Client: Which surface of UDP-glycosyltransferase 86A1 from Sesamum does my minibinder cover?

The target sequence is: MAYPKPHAIVIPYPYQGHVAPMINLSIRLASRGFTITFVQTDLNHHLISKAQNLPAADVDVFDDARKSGLDIRYTTISDGFPLEYDRYLNFGEYWETMFRDFPDRVDEIVVRTMKLADESLEMPPFFCWLLMLPLRGQQP

The starting binder is: PPFTFEEQKEYLNEQSDVVIEVLEEVNVGSFAEEYRKGKLSKDDPVKYYARIMGRIGKRLNWSPELVEARVKEFKNIMKYVFKQ

Here is the predicted structure of the unmutated complex.
Amino acid sequence: MAYPKPHAIVIPYPYQGHVAPMINLSIRLASRGFTITFVQTDLNHHLISKAQNLPAADVDVFDDARKSGLDIRYTTISDGFPLEYDRYLNFGEYWETMFRDFPDRVDEIVVRTMKLADESLEMPPFFCWLLMLPLRGQQP
Amino acid sequence: PPFTFEEQKEYLNEQSDVVIEVLEEVNVGSFAEEYRKGKLSKDDPVKYYARIMGRIGKRLNWSPELVEARVKEFKNIMKYVFKQ
């Protein structure tokens, strides 16, 4: 291995409309020599599975990028609710819980990813990109 | 303020452009090489992250409090991870 690649963790805010731009950012960073760990919520992964009419285990958002040689790794985390929970009907409760609990889930996966990189003699992901404030002036 | 789906996408794409530009400015490859050579102290990743976040926040007109909060969170994570 010549040089360790810089490593970034990309965690799209789990709000509709954020996932596609963050996928694009991940591909752009990987094209510039980054190792990317992309973190999707299990809900958004499930929604992609339904949209592609594939079982969740068969969904590979970054298949084409990896076939072109990019080092993009994909994992999921829970948003704290079952897949069948109606996040539309319970919008207020959902976002209150998300702001309270999701940061701890994010911290856990960031710590785990950093430890795995260190154990594998890879550069730890010192570039964590959580877009928690994607819209100026907005509150949850 | 960006309310629509398309406005959110445009804002996030602008944010992405800024991220790419800042990473090129701070020469991330040089940081990675210093890490590979074992030249970094345990404080260096936090200082680098703070410089990156500061530059991004300046360009995106983030409040200093937001930038400081993100750097503080990263520093806390590093306390649990970095072996010393």
């Amino acid at each position: 291995m010549a040089y360790p690649k810089p490593h970034a963790i990309v965690i799209p805010y789990p709000y509709q409309g954020h996932v596609a731009p963050m996928i694009n950012l991940s591909i752009r960073l990987a094209s510039r020599g980054f190792t990317i760990t992309f973190v999707q919520t299990d809900l958004n992964h499930h929604l992609i599975s339904k949209a592609q009419n594939l079982p969740a285990a068969d969904v590979d958002v970054f298949d084409d990028a990896r076939k072109s040689g990019l080092d993009i790794r994909y994992t999921t985390i829970s948003d704290g609710f079952p897949l069948e929970y109606d996040r539309y009907l319970n919008f207020g409760e959902y976002w209150e819980t998300m702001f309270r609990d999701f940061p701890d889930r994010v911290d856990e996966i960031v710590v785990r990813t950093m430890k795995l990189a260190d154990e594998s003699l890879e550069m730890p992901p010192f570039f964590c990109w959580l877009l928690m404030l994607p819209l100026r002036g907005q509150q949850p | 303020p960006p309310f629509t789906f398309e406005e959110q996408k445009e804002y996030l794409n602008e944010q992405s452009d800024v991220v790419i530009e800042v990473l090129e400015e701070v020469n991330v490859g040089s940081f990675a090489e210093e890490y590979r050579k074992g030249k970094l102290s345990k404080d260096d990743p936090v200082k680098y992250y703070a410089r990156i976040m500061g530059r991004i926040g300046k360009r995106l007109n983030w409040s200093p409090e937001l930038v400081e909060a993100r750097v503080k969170e990263f520093k806390n994570i590093m306390k649990y991870v970095f072996k010393q």

Consultant: A largely hydrophobic one, with charges at its edges. Binder helix 1 follows the target helix bearing H18, L25, R28 and R32. Helices 2 and 3 cover the target's M123, F126, F127 and W129, with helix 2 also reaching P4, P6 and F34, while helix 4 lies along its D107 to M114. All structures and binding effects here are computed, not measured.

Client: What does Q15M/Y35V do to the binder?

Consultant: It performs on a par with the start in silico, so the start remains the running best. In helix 1, Q15 only grazes the target, whereas M15 rests against its M22. In helix 2, valine gives up the tyrosine's contacts with target M123, P124 and F126. Gain and loss may cancel.

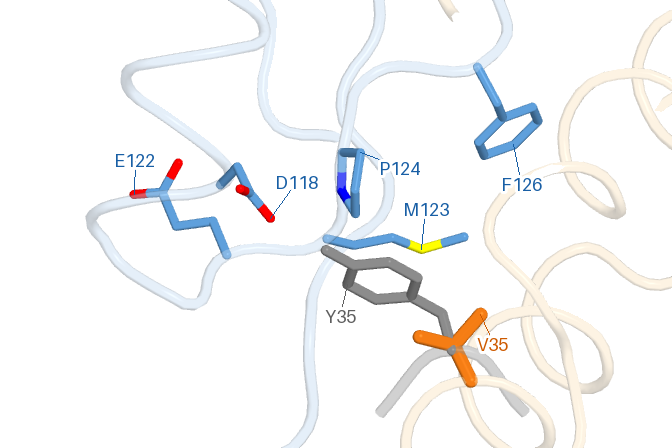
Y35V near target M123, P124 and F126, with the old side chain gray, the new one orange and target residues blue. Dashes in these pictures mark polar contacts in a single prediction; the text counts only contacts that most of the models share.

Client: And Q8N/Y35D?

Consultant: This design underperforms in silico. The shorter N8 in helix 1 trades a hydrogen bond to target H18 for one to the backbone of Q16, D35 loses the tyrosine's contacts, and the binder repositions. A carboxylate plausibly suits that nonpolar patch poorly.

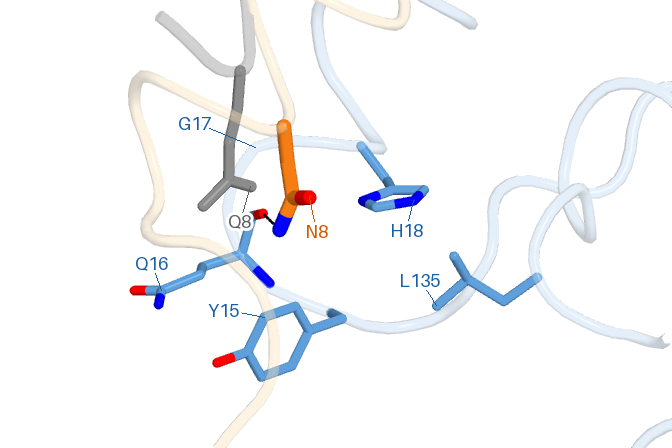
Q8N beside target Y15, Q16, G17 and H18.

Client: How does Y11L/S16I fare?

Consultant: It underperforms the start in silico. In helix 1, L11 meets target L135 instead of P134, and I16 adds P21 to the serine's contact with L25. Further along, binder L23 loses target F34 and W129, which may outweigh the local gain.

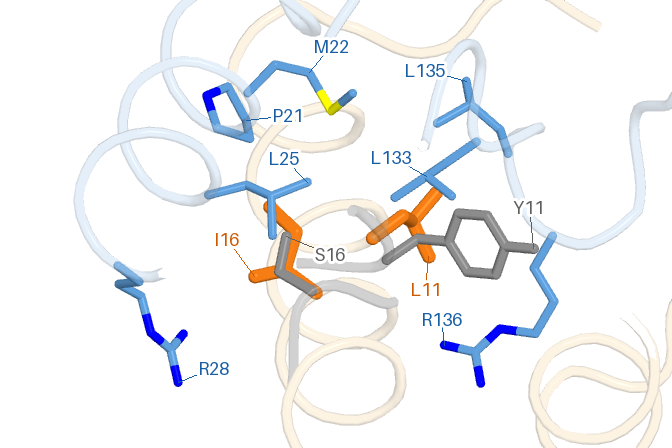
S16I and Y11L with target P21, L25 and L135.

Client: What about Y49H/Y80R?

Consultant: That pair outperforms the start in silico and becomes the running best. In helix 3, H49 gives up a hydrogen bond to the backbone of target C128 and only brushes F126. In helix 4, Y80 has no lasting partner, but R80 forms a salt bridge with target D107 and lies against V111. Arginine offers both a charged tip and a nonpolar stem, a likely benefit, though neither substitution appears alone.

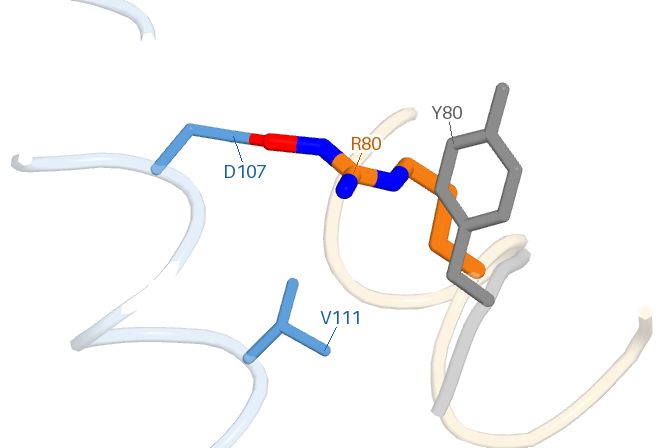
Y80R with target D107 and V111.

Client: From there, what does S16L/R80H give?

Consultant: It underperforms the running best by a wide margin in silico. H80, shorter and mostly neutral, touches target D107 but loses the salt bridge and V111. L16 reaches target N24 as well as L25, and the binder moves. Lost charge pairing and added bulk could both contribute.

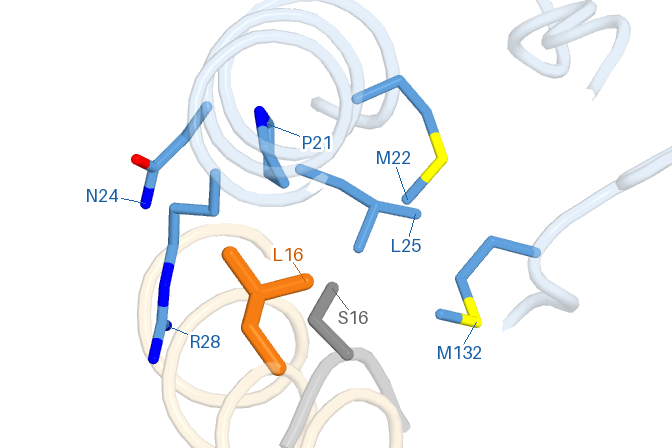
S16L near target N24 and L25.

Client: And Q8E/Y35F?

Consultant: In silico, it underperforms. E8 still hydrogen-bonds to target H18 but leaves L133. F35, lacking the hydroxyl, keeps target M123 and P124 while exchanging F126 for P4. The binder settles differently, and its V28 and F31 lose target F127, so the cost may be spread out.

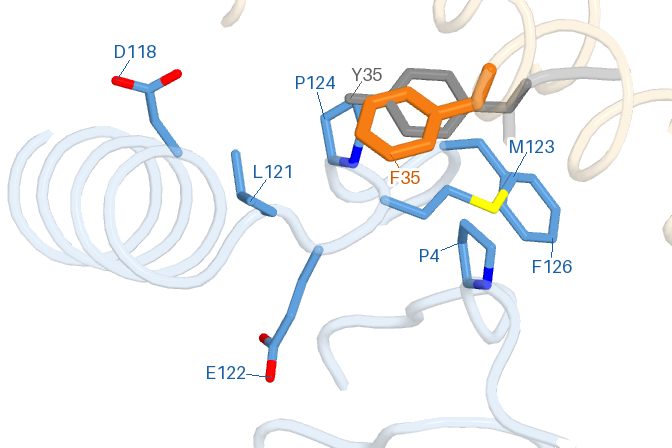
Y35F among target P4, M123, P124 and F126.

Client: What happens with G29H/R36M, both in helix 2?

Consultant: The design outperforms the running best in silico and replaces it. Where glycine makes no lasting contact, H29 meets target P6 and G33 and hydrogen-bonds to the backbone of R32. M36 keeps the arginine's contact with target P4 and adds E122 and M123. Both seem to extend coverage of the target's loops, so the credit cannot be divided.

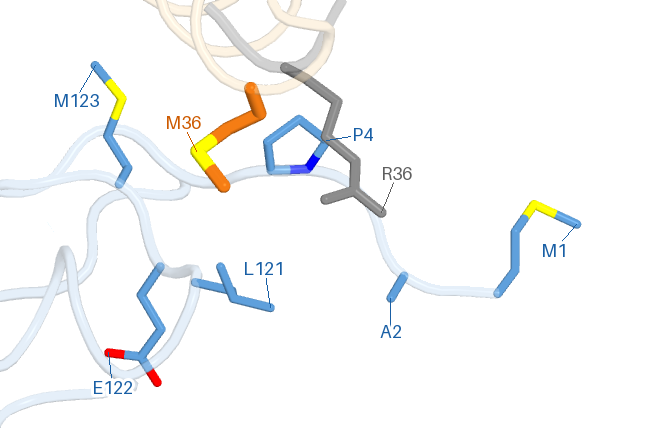
R36M with target P4, E122 and M123.

Client: How about F3R/A32E?

Consultant: It underperforms heavily in silico. Binder position 3, in a loop, stays clear of the target either way. E32 in helix 2 touches target P6 and M123 as alanine does, but puts a charge between nonpolar groups, and binder H29 loses its backbone hydrogen bond. That makes A32E the likelier cause.

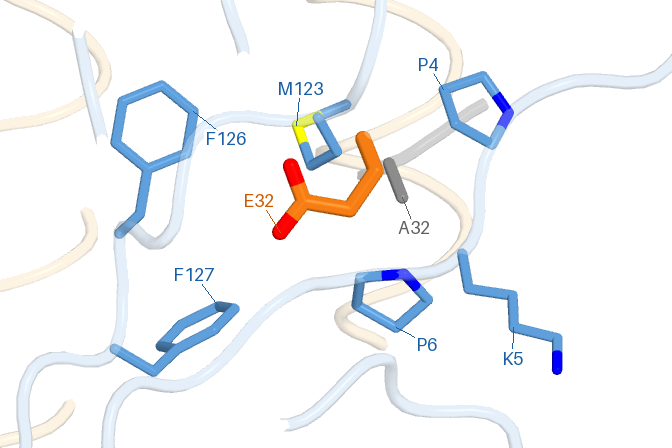
A32E beside target P6 and M123.

Client: And E24Q/F31W?

Consultant: This one underperforms in silico. Neutral Q24 in helix 1 loses the salt bridge with target R32. W31 in helix 2 keeps target M123 and F126, but binder Y35 and P45 lose F126, suggesting that the larger ring disturbs its neighbours.

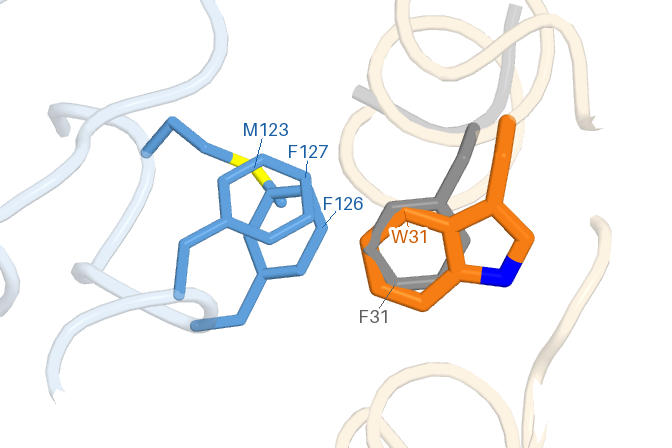
F31W with target M123, F126 and F127.

Client: What does F5L/R70Q change?

Consultant: It roughly matches the running best in silico and is not kept. L5 in helix 1 only skims target Q16 and G17, which the phenylalanine covers. Q70 in helix 4 touches target L131 without the arginine's hydrogen bond to its backbone. Neither original interaction appears essential.

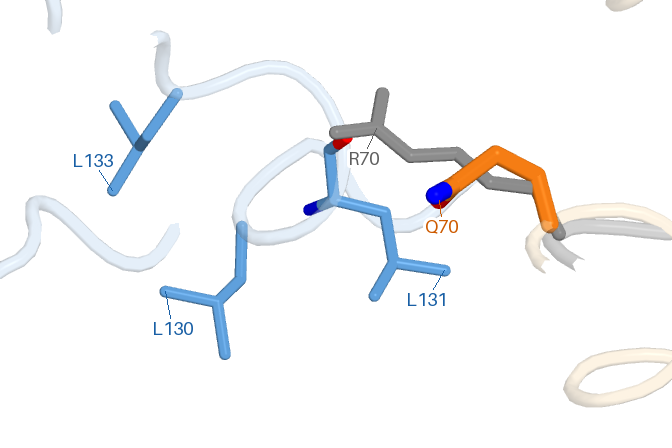
R70Q near target L130, L131 and L133.

Client: And S16T/D17V, in helix 1?

Consultant: Together they underperform severely in silico. T16 still touches target L25, but valine cannot replace the salt bridge from D17 to target R28. The binder shifts, and its K9 loses target G17 and P21. The missing bridge is a plausible cause, and both new residues are also beta-branched, which helices tend to disfavor.

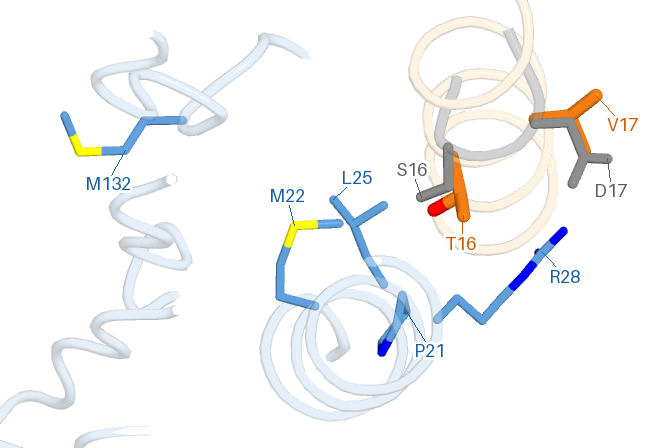
S16T and D17V near target L25 and R28.

Client: How does D17S/F31Y compare?

Consultant: It greatly underperforms in silico. S17 hydrogen-bonds to target R28, but without charge pairing. Y31 keeps target M123 and F126 while bringing a hydroxyl into nonpolar surroundings. The binder's placement changes, and its Y35 again loses F126. Either substitution could be responsible.

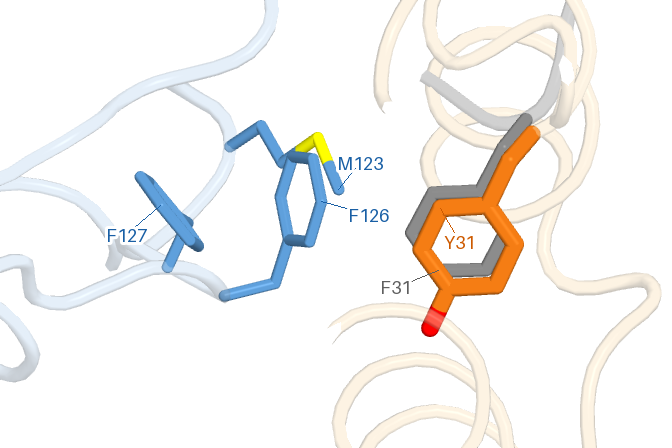
F31Y with target M123, F126 and F127.

Client: What about V28A/R70Q?

Consultant: It outperforms the running best in silico, and both substitutions carry forward. A28 in helix 2 keeps target P6 and F34 but releases F127, while Q70 loses steady contact with the target. Binder V19 now reaches F127, and I20 and L23 reach target L29, so alanine may let helix 1 nestle closer. R70Q brings no gain alongside F5L, which points toward V28A without isolating it.

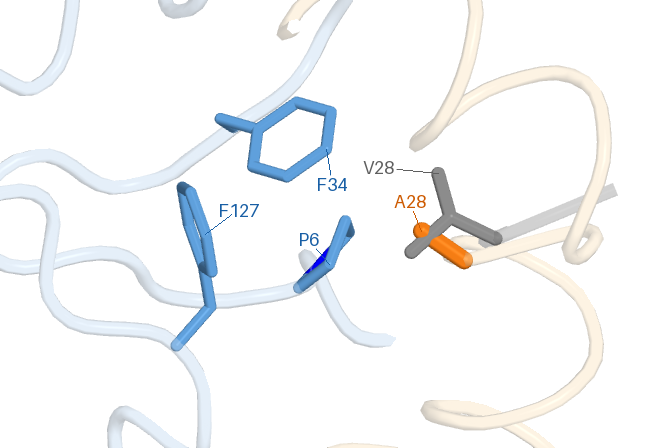
V28A with target P6, F34 and F127.

Client: And A28W/H29D on that background?

Consultant: In silico, it underperforms by a large margin. W28 regains target F127, but D29 loses P6, F34 and the hydrogen bond to the backbone of R32. The binder is displaced, and its V19 leaves target F127 and W129. Tryptophan may take up room that helix 1 needs.

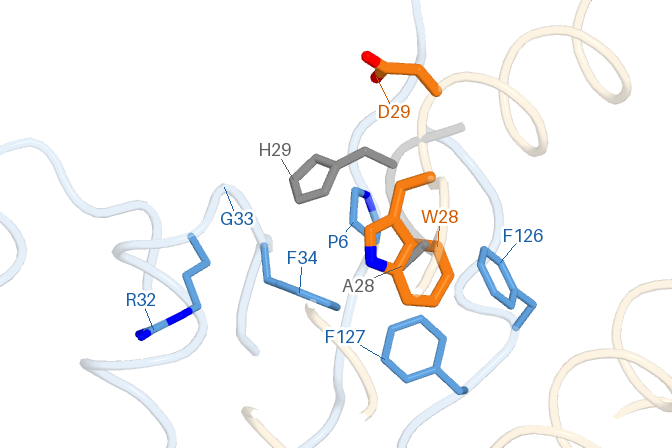
A28W and H29D near target P6, R32, F34 and F127.

Client: What does I20A/R80E do?

Consultant: It underperforms sharply in silico. I20 in helix 1 spans target L25, R28, L29 and R32, whereas alanine reaches only R28. E80 keeps target V111 but loses the salt bridge, which in the running best is with E108, and brings negative charge to an acidic patch. Both probably cost something.

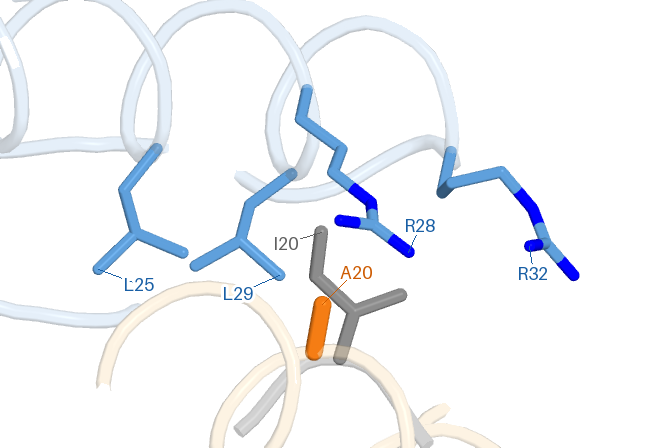
I20A with target L25, R28, L29 and R32.

Client: And Q8E/H29K?

Consultant: That design underperforms in silico. E8 again keeps the hydrogen bond to target H18 and loses L133, this time touching Q16. K29 turns to target Y3, abandoning P6, F34 and the backbone of R32. A flexible lysine seems a poor stand-in for the histidine ring, though E8 may contribute.

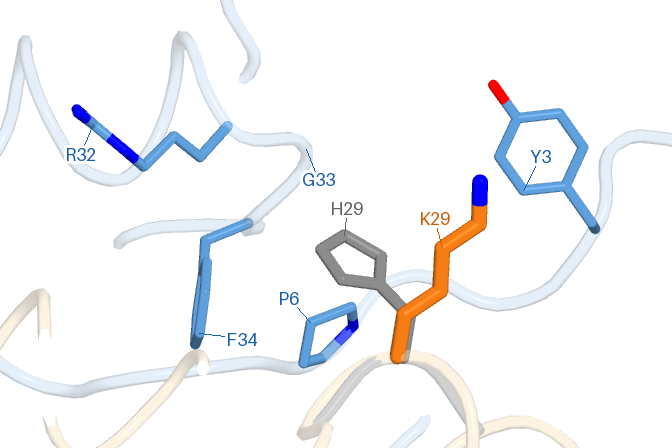
H29K near target Y3, P6, R32 and F34.

Client: How does F5H/F31Y fare?

Consultant: It strongly underperforms in silico. H5 leaves target G17 and scarcely reaches Q16. Y31 keeps target M123 and F126, but binder Y35 and P45 lose F126, as they do with W31. That recurrence, and the tolerance of leucine at position 5, make F31Y the main suspect.

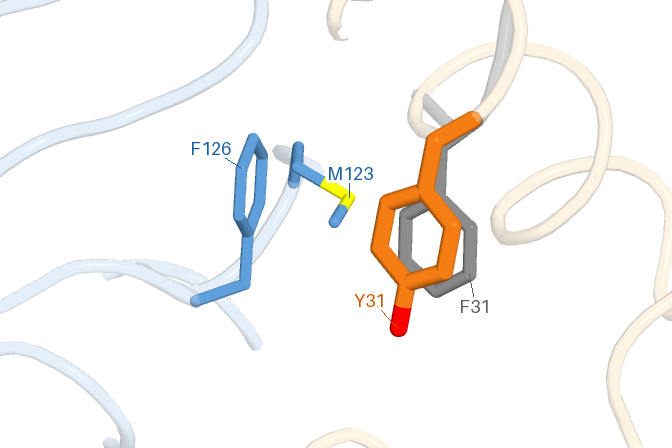
F31Y beside target M123 and F126.

Client: Which design is best overall?

Consultant: The one carrying V28A/G29H/R36M/Y49H/R70Q/Y80R. It far outperforms the start in silico, and its interface is predicted with confidence.

Its sequence is: PPFTFEEQKEYLNEQSDVVIEVLEEVNAHSFAEEYMKGKLSKDDPVKYHARIMGRIGKRLNWSPELVEAQVKEFKNIMKRVFKQ

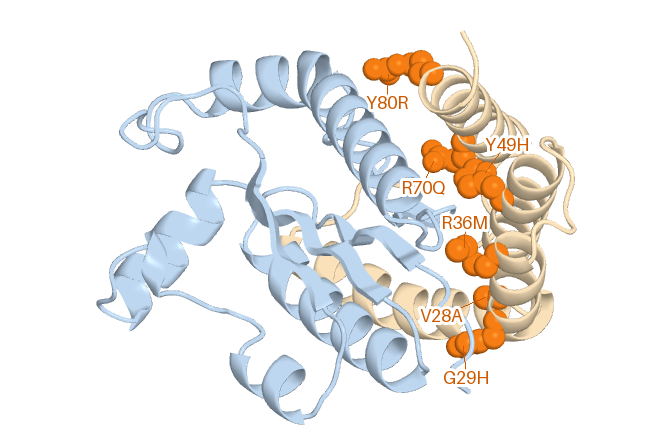
The final complex, with the target pale blue, the binder pale orange and side chains that differ from the start as orange spheres.

Client: So what does this target want from a binder?

Consultant: The predictions favor a close hydrophobic fit bordered by complementary charges, although paired substitutions leave each position's role an inference. In binder helix 1, they favor a large aliphatic I20 against target L25 and L29, with V19 and L23 at F127. Acidic D17 and E24 pair with target R28 and R32, a small serine suits position 16, and neutral Q8 hydrogen-bonds to target H18.

In helix 2, they favor alanines at 28 and 32, histidine at 29 for target P6, F34 and the R32 backbone, phenylalanine at 31 for M123 and F126, and methionine at 36 for P4 and M123. Helix 3 supplies nonpolar cover for target F126, F127 and W129. In helix 4, arginine at 80 suits target D107 or E108, beside hydrophobic I77 and V81 on V111 and M114. Binder positions 5 and 70 look more forgiving.

The predictions argue against added bulk at binder positions 16, 28 and 31, trimming I20, removing the charges at 17, 24 and 80, and placing acidic side chains at 8, 29, 32 or 35.